Client: An exposed methionine sits on a helix at this site. The target is a TonB family protein from Algoriphagus.

Target sequence: MYFYPIEESDTASYFYKSITSEDKNGNAIERVFTKSDQLVRITRSSYNAEGRFNQEETENYNLSGELISQKTKNTDNGLFLAKYYDKGTYIGEALLTVDRTYEITKPGSSDVVTTEFNEFEPAPFTDKLIWQKHLMKNLSYPQEARSKRAEGTVIVALHITEQGKLEKIEIVNPVGSEKSLIEEVLRVTKSYKGQFLPARDLDGNPIKGWLTIPVRFKLS

Starting minibinder: SDDLSDDERFDEYLEILENKARELGLDPDDPDLEVAIEAVPPKDGSGYFLKLIFVDKDGNEVAAIAINPDDDDDEVYTAEEFAEEFGDDDDDD

Modelled complex:
Amino acid sequence: MYFYPIEESDTASYFYKSITSEDKNGNAIERVFTKSDQLVRITRSSYNAEGRFNQEETENYNLSGELISQKTKNTDNGLFLAKYYDKGTYIGEALLTVDRTYEITKPGSSDVVTTEFNEFEPAPFTDKLIWQKHLMKNLSYPQEARSKRAEGTVIVALHITEQGKLEKIEIVNPVGSEKSLIEEVLRVTKSYKGQFLPARDLDGNPIKGWLTIPVRFKLS
Amino acid sequence: SDDLSDDERFDEYLEILENKARELGLDPDDPDLEVAIEAVPPKDGSGYFLKLIFVDKDGNEVAAIAINPDDDDDEVYTAEEFAEEFGDDDDDD
């Protein structure tokens, strides 16, 4: 799941291409670009000889080309340290620990705060797994889809307001999805009565944003 | 009364999925694993089943349990048990 700050004329923000290459030592580099060829992510895979682990270093950029985060991930165990920036200024960091919690550090504070959410990358839901709980309660396999032996993943896009309200629902892959599966995804999505967390701009202000969610149907 | 809420039932199912993942050698706290729901029709056409799954970063299902959300019982199936009892078998021996 991922929020993008997008223009109201856009139905979704997607990365349309990635380009892979190698550095002088043969380490993989991946660059990800928007539909408008703007660089938004660089990922470098390497071996950290000093720490003796495989690592992945990811840099994310906003649409103005400014660094917004740098993450160093130990790919052997999935733990990471992410540093966050606003207009070139370090604003803090999050360490993911083995307890599935974040240790948050900010400039000017001596305290490390332990939380369940990374405040620098807000989650779209007010509670962990609330969407999965909603699907468990409400999702069913449509009889028409079963009769046709239709299956697949329907990707729904939700337009979330600055107040965390669901404003619009669109299907990302309507051509590749059977009609009754689409109808079930729309029904279940419309039945969700909880509040979403809004997307945020770089200054932390709530903005309208799109959230994409896969909903899976499988015949066996 | 000891009736479980929907949230409490989900938490029980999640614990079972996490134990299954540990049996398979996975770390259920791996941040690259995501919990997901998958709709699955029962073999006999009555009711429906769901799978509670772990999905890896490549979109692969790496652990699963099957549940019947309309049943008051705590019946839970492993992916193997579900396939044996309720699934279609595409390969003949």

How do they meet?

Consultant: That methionine, Met136, touches the binder's Phe10, Tyr13, Leu50 and Ile67. Nearby, the binder's first strand pairs with the target strand carrying Arg216 and Lys218. All structures and effects on binding here are computed predictions, not measurements.

Client: Is Glu18Ile + Pro31Leu + Glu38Met expected to increase the binder's affinity?

Consultant: No; a large decrease is expected. The pose shifts, and binder position 31 leaves the target's Gly78 and Leu96. Met38 keeps target Lys218 but loses Arg216, and removing an acid beside these basic residues may be costly. Position 18 makes no lasting contact either way.

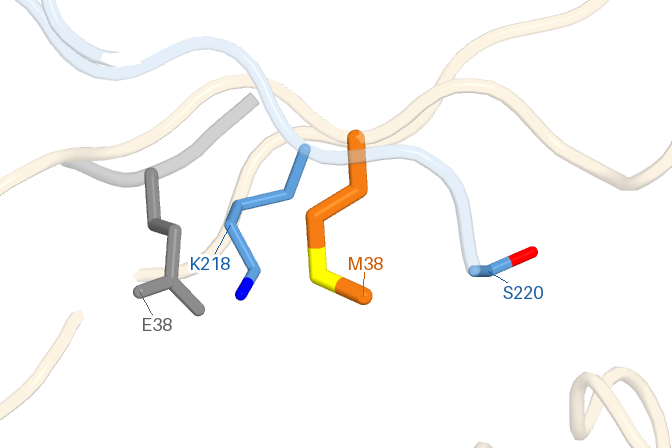
Glu38Met near target Lys218 and Ser220, with the old binder overlaid on the new pose (old side chain gray, new orange, target residues blue). In every panel, a dashed line is a polar contact in that particular model; the discussion ignores those that don't recur across predictions.

Client: Is Asp7Thr + Glu38Leu harmful or helpful to the complex?

Consultant: Very harmful, by prediction. The mutant cannot be placed reliably, so its contacts are unknown. Asp7 only grazed target Lys133, whereas Glu38 lay against Arg216 and Lys218, making Glu38Leu the likelier cause.

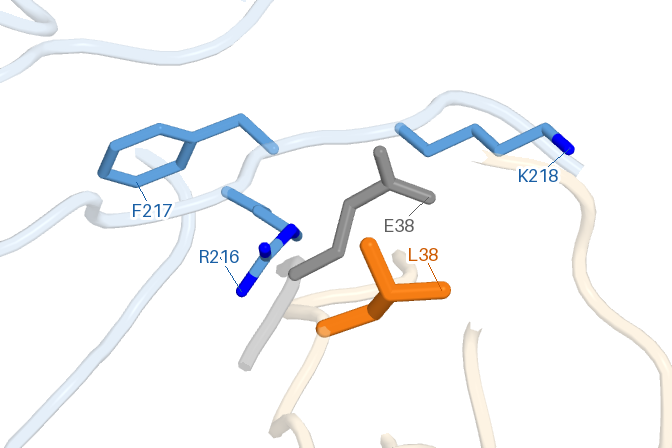
Glu38Leu with target Arg216, Phe217 and Lys218.

Client: Does Asp7Asn + Tyr13Phe + Ile37Val leave binding unchanged?

Consultant: No, predicted binding goes down. All three positions keep their partners, so local contacts do not explain it. Elsewhere, the binder's Pro42 and Lys43 lose backbone hydrogen bonds to target Arg146.

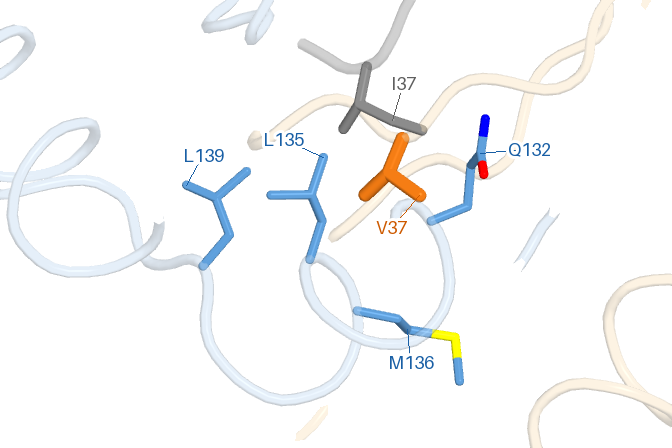
Ile37Val with target Gln132, Leu135 and Met136.

Client: How would you categorise Ala36Leu + Pro41Gln + Phe82Tyr?

Consultant: Affinity-enhancing, by prediction, and it becomes the best design so far. Gln41 keeps proline's packing, hydrogen-bonds to the backbone of target Arg146, and pairs backbone to backbone with Lys218 and Ser220. Proline lacks a backbone NH, so replacing it plausibly extends the strand pairing. Leu36 may also help by resting on target Arg216, while Tyr82 has no stable contact.

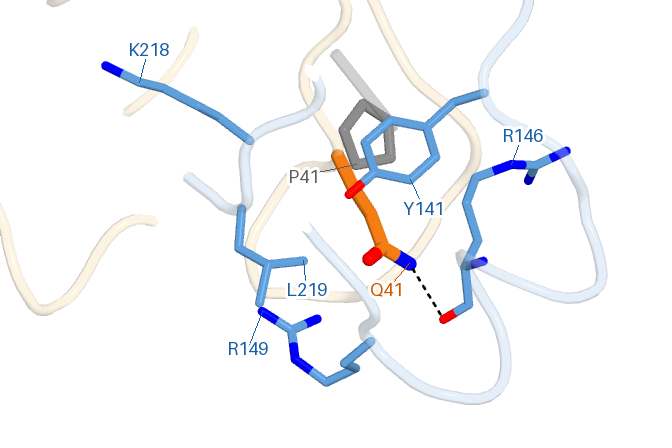
Pro41Gln with target Tyr141, Arg146, Lys218 and Leu219.

Client: On that background, should Asp6Thr + Ile37Tyr raise affinity?

Consultant: No; a large drop is expected. Thr6 cannot keep the salt bridge to target Lys137. Tyr37 still touches the target's Leu135 and Met136 but loses Gln132, perhaps because the ring fits poorly against that helix.

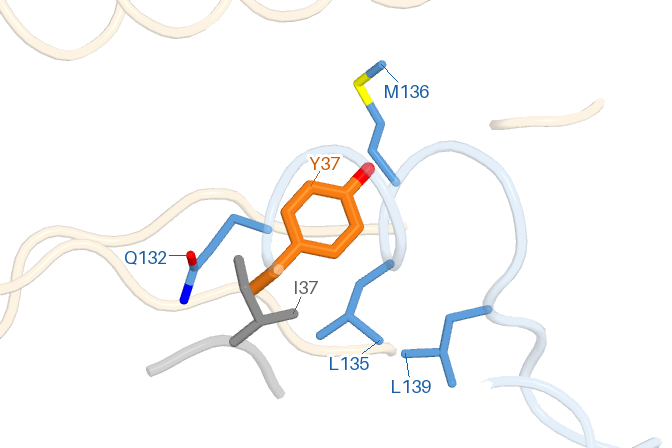
Ile37Tyr with target Gln132, Leu135 and Met136.

Client: Does Ile37Val + Gly47Ala + Asp71Ala help or harm?

Consultant: Neither; it is modelled as roughly neutral and is not kept. Val37 covers the same target residues as isoleucine, and neither alanine engages. Binder Lys43 gains backbone pairing with target Ser220 while Gln41 loses its hydrogen bond to target Arg146, possibly an even trade.

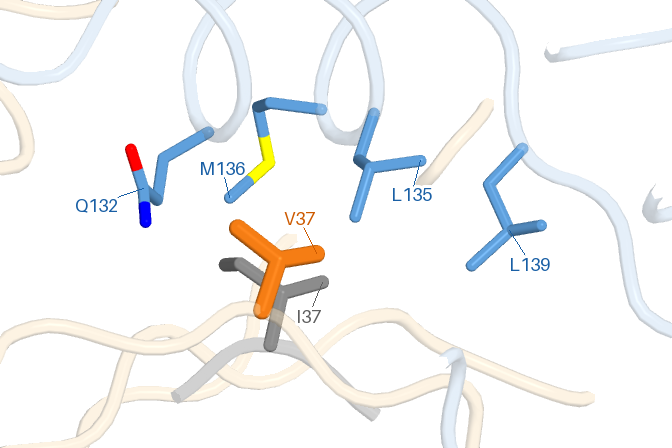
Ile37Val beside target Gln132, Leu135, Met136 and Leu139.

Client: Is binding unchanged by Tyr48Pro + Phe49Met?

Consultant: No, predicted binding goes up, and both substitutions carry forward. Pro48 keeps the target's Tyr141 and Arg146 but gives up Ser140, and position 49 stays off the interface. The contacts offer no clear reason, though proline may stiffen the loop.

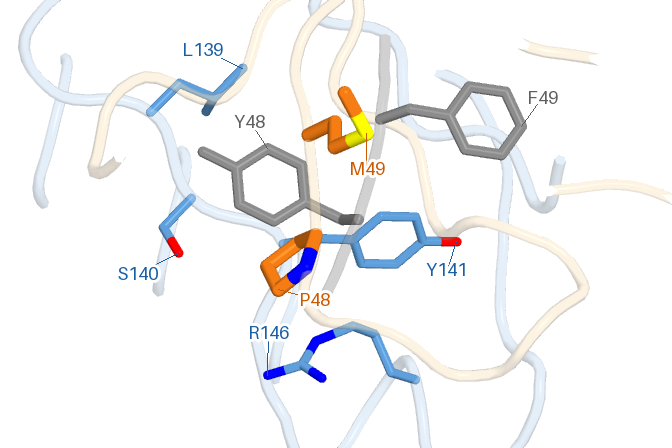
Tyr48Pro + Phe49Met with target Ser140, Tyr141 and Arg146.

Client: Which category fits Asp11Glu + Pro31Ile + Ala39Ser?

Consultant: Strongly affinity-reducing, as computed, with no dependable pose. Asp11 had a salt bridge to target Lys133, and Pro31 had no regular partner. Ala39 sat against the target's Leu139, Tyr141 and Phe217, where a hydroxyl may be unwelcome, though its effect is not isolated.

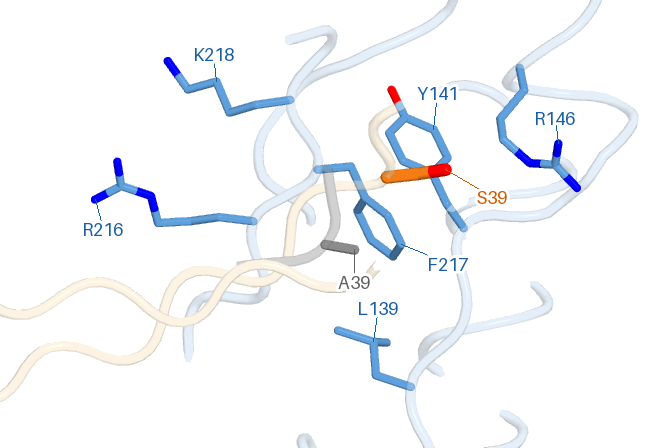
Ala39Ser, laid onto the earlier pose, with target Leu139, Tyr141 and Phe217.

Client: Is Arg9Ala + Leu50Phe expected to strengthen binding?

Consultant: No; much weaker binding is expected. Arg9 only brushed target Met136. Phe50 keeps Met136 and reaches target Leu139, but binder Ala39 loses Leu139 and Ile37 loses target Leu135. The larger ring may crowd the strand away.

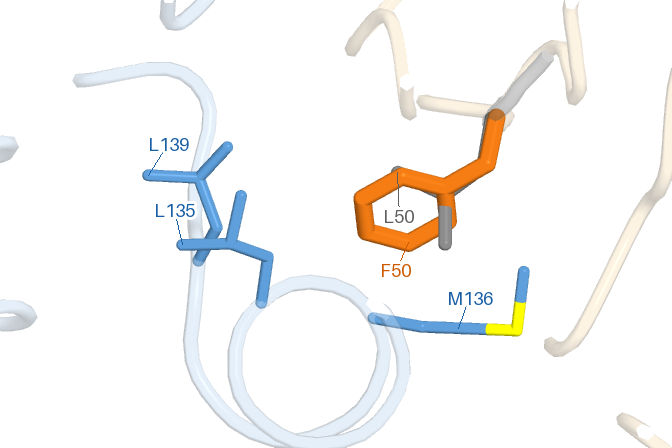
Leu50Phe with target Leu135, Met136 and Leu139, the old binder overlaid on the new pose.

Client: Is Asp6Asn + Glu34Phe + Pro48Met helpful or harmful?

Consultant: Very harmful in the prediction. Phe34 forfeits a salt bridge to target Lys128, Asn6 hardly reaches target Lys137, and binder Asp7 loses its bridge to that lysine. Met48 trades the target's Arg146 for Leu139 and Ser140. Lost charge pairing probably contributes.

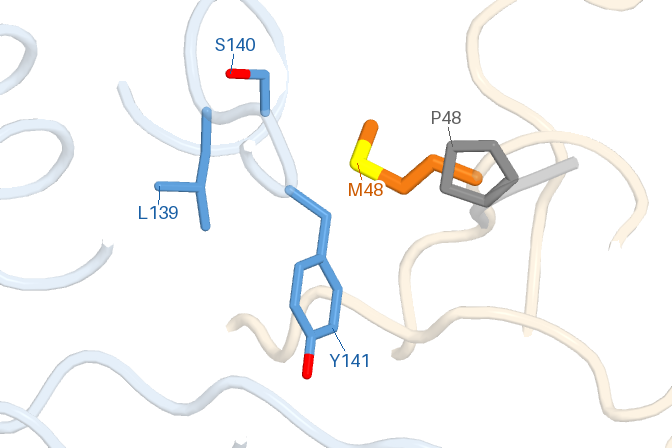
Pro48Met with target Leu139, Ser140 and Tyr141, the old binder overlaid on the new pose.

Client: Does Tyr13Asp + Pro69Glu leave binding as it is?

Consultant: No, predicted binding falls sharply, and no trustworthy pose emerges. Tyr13 lay on target Met136, while Pro69 had no steady partner. A short, charged aspartate is probably poor cover for methionine.

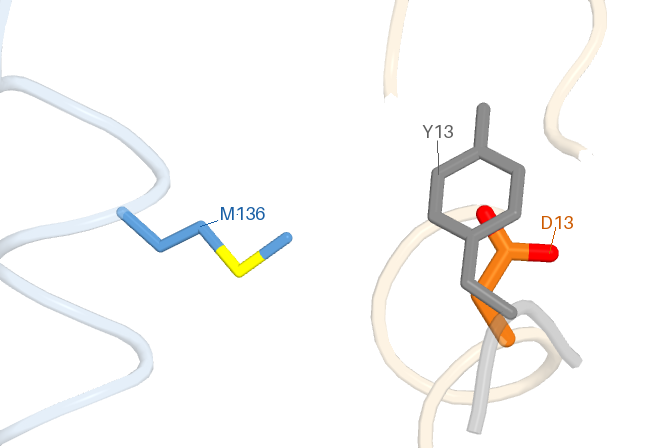
Tyr13Asp with target Met136.

Client: How would you classify Asp11Glu + Glu38Asp?

Consultant: Affinity-neutral, as modelled, so the best design so far stands. Glu11 keeps the salt bridge to target Lys133, and Asp38 bridges to both Arg216 and Lys218. Charge seems to matter more than length at these positions.

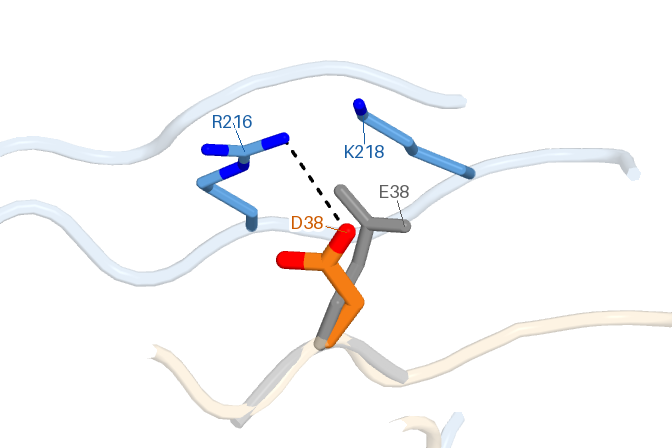
Glu38Asp with target Arg216 and Lys218, the old binder overlaid on the new pose.

Client: Should Ile37Val + Lys43Leu + Leu52Met increase affinity?

Consultant: Yes, an increase is expected, and all three are kept. Met52 reaches target Met136, which leucine did not hold. Where Lys43 skimmed target Ser220, Leu43 pairs with its backbone and lies against Leu219. Val37 preserves isoleucine's contacts and also appears in weaker and neutral mutants, so the other two are likelier contributors.

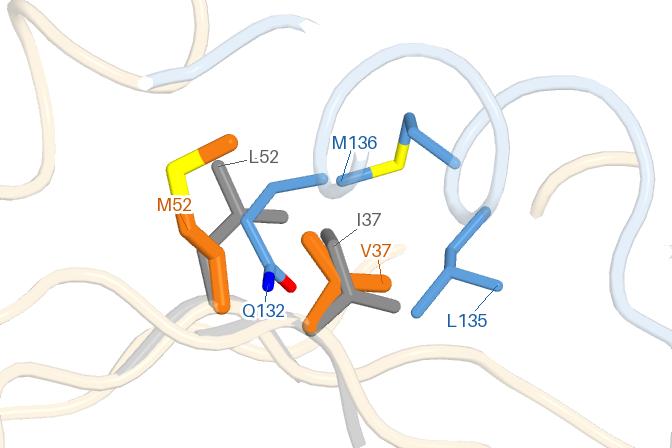
Ile37Val + Leu52Met with target Gln132, Leu135 and Met136, the old binder overlaid on the new pose.

Client: Does Asp29Glu + Leu43Gln + Pro48Asp harm or help the complex?

Consultant: It is predicted to harm it greatly. Gln43 loses target Leu219 and the backbone pairing with Ser220, and Glu29 loses a backbone hydrogen bond to target Arg100. Asp48 gains a salt bridge to target Arg146, apparently too little to compensate.

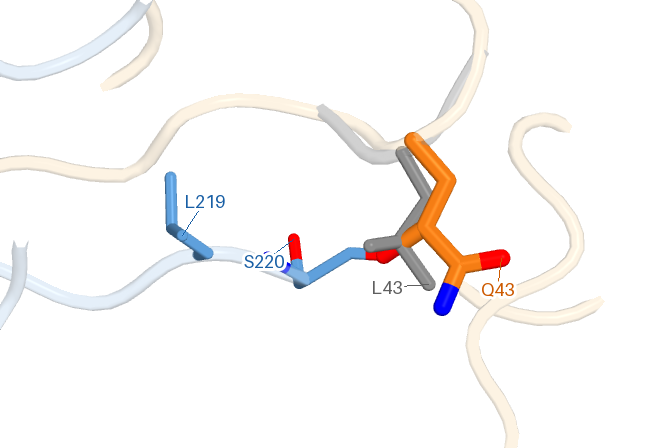
Leu43Gln with target Leu219 and Ser220.

Client: Does binding stay the same with Asp7Tyr + Val35Tyr?

Consultant: No, computed binding goes down. Tyr7 now rests on target Lys133, and Tyr35 adds target Gln132 to the Leu129 contact. These gains do not explain the decline, though losing an acid near the target's lysines might.

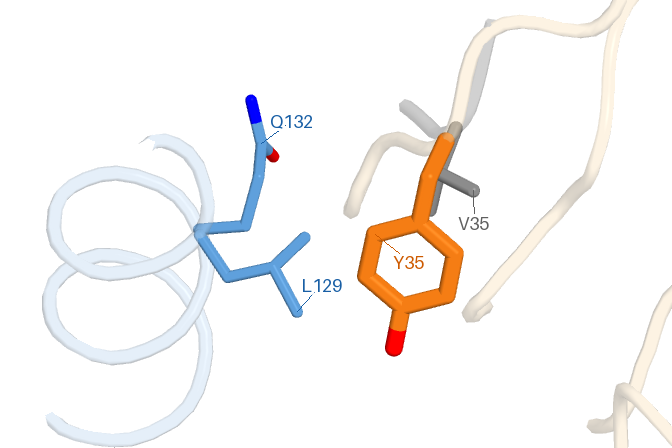
Val35Tyr with target Leu129 and Gln132.

Client: Where does Glu38Val + Val40Phe fall: enhancing, reducing or neutral?

Consultant: Affinity-reducing, by prediction. Phe40 settles against target Ser220, but Val38 loses the salt bridge and packing with target Lys218. The binder's Met52 and Ile67 also come off target Met136. Once again, removing this acid accompanies a loss.

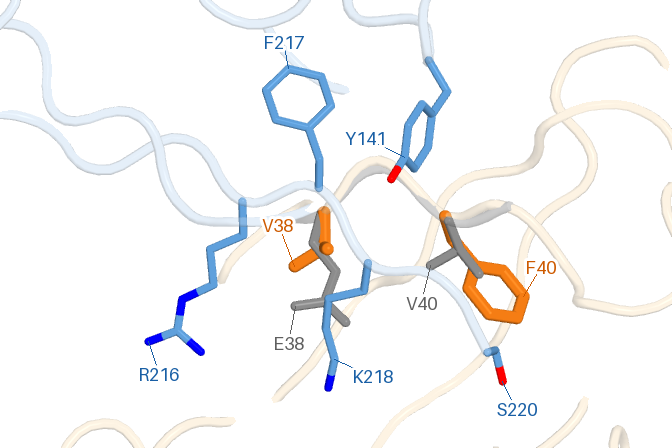
Glu38Val + Val40Phe with target Arg216, Lys218 and Ser220.

Client: Which design comes out best overall?

Consultant: The one carrying Ala36Leu + Ile37Val + Pro41Gln + Lys43Leu + Tyr48Pro + Phe49Met + Leu52Met + Phe82Tyr. It is predicted to bind far better than the start, with a confidently modelled interface.

Final sequence: SDDLSDDERFDEYLEILENKARELGLDPDDPDLEVLVEAVQPLDGSGPMLKMIFVDKDGNEVAAIAINPDDDDDEVYTAEEYAEEFGDDDDDD

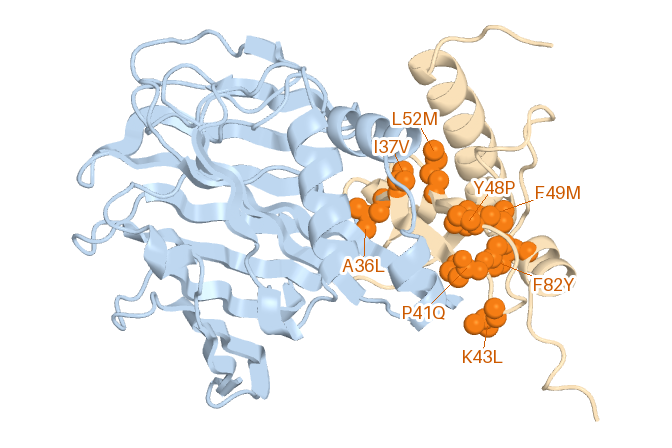
The final complex, with the target pale blue, the binder pale orange and side chains that differ from the start as orange spheres.

Client: What does this target want from a binder?

Consultant: The predictions favor hydrophobic cover for target Met136, supplied by the binder's Phe10, Tyr13, Leu50, Met52 and Ile67, with valine or isoleucine at 37. They also favor strand pairing from target Arg216 to Ser220, using a small Ala39, glutamine rather than proline at 41, and Leu43, followed by Pro48 in the loop. An acid of either length at binder position 38 suits target Arg216 and Lys218, and acids on the first helix complement the target's lysines.

Because the substitutions come in groups, individual blame is an inference. Still, the predictions argue against hydrophobic residues at binder position 38, aromatic rings at 35, 37 or 50, aspartate at 13 and serine at 39.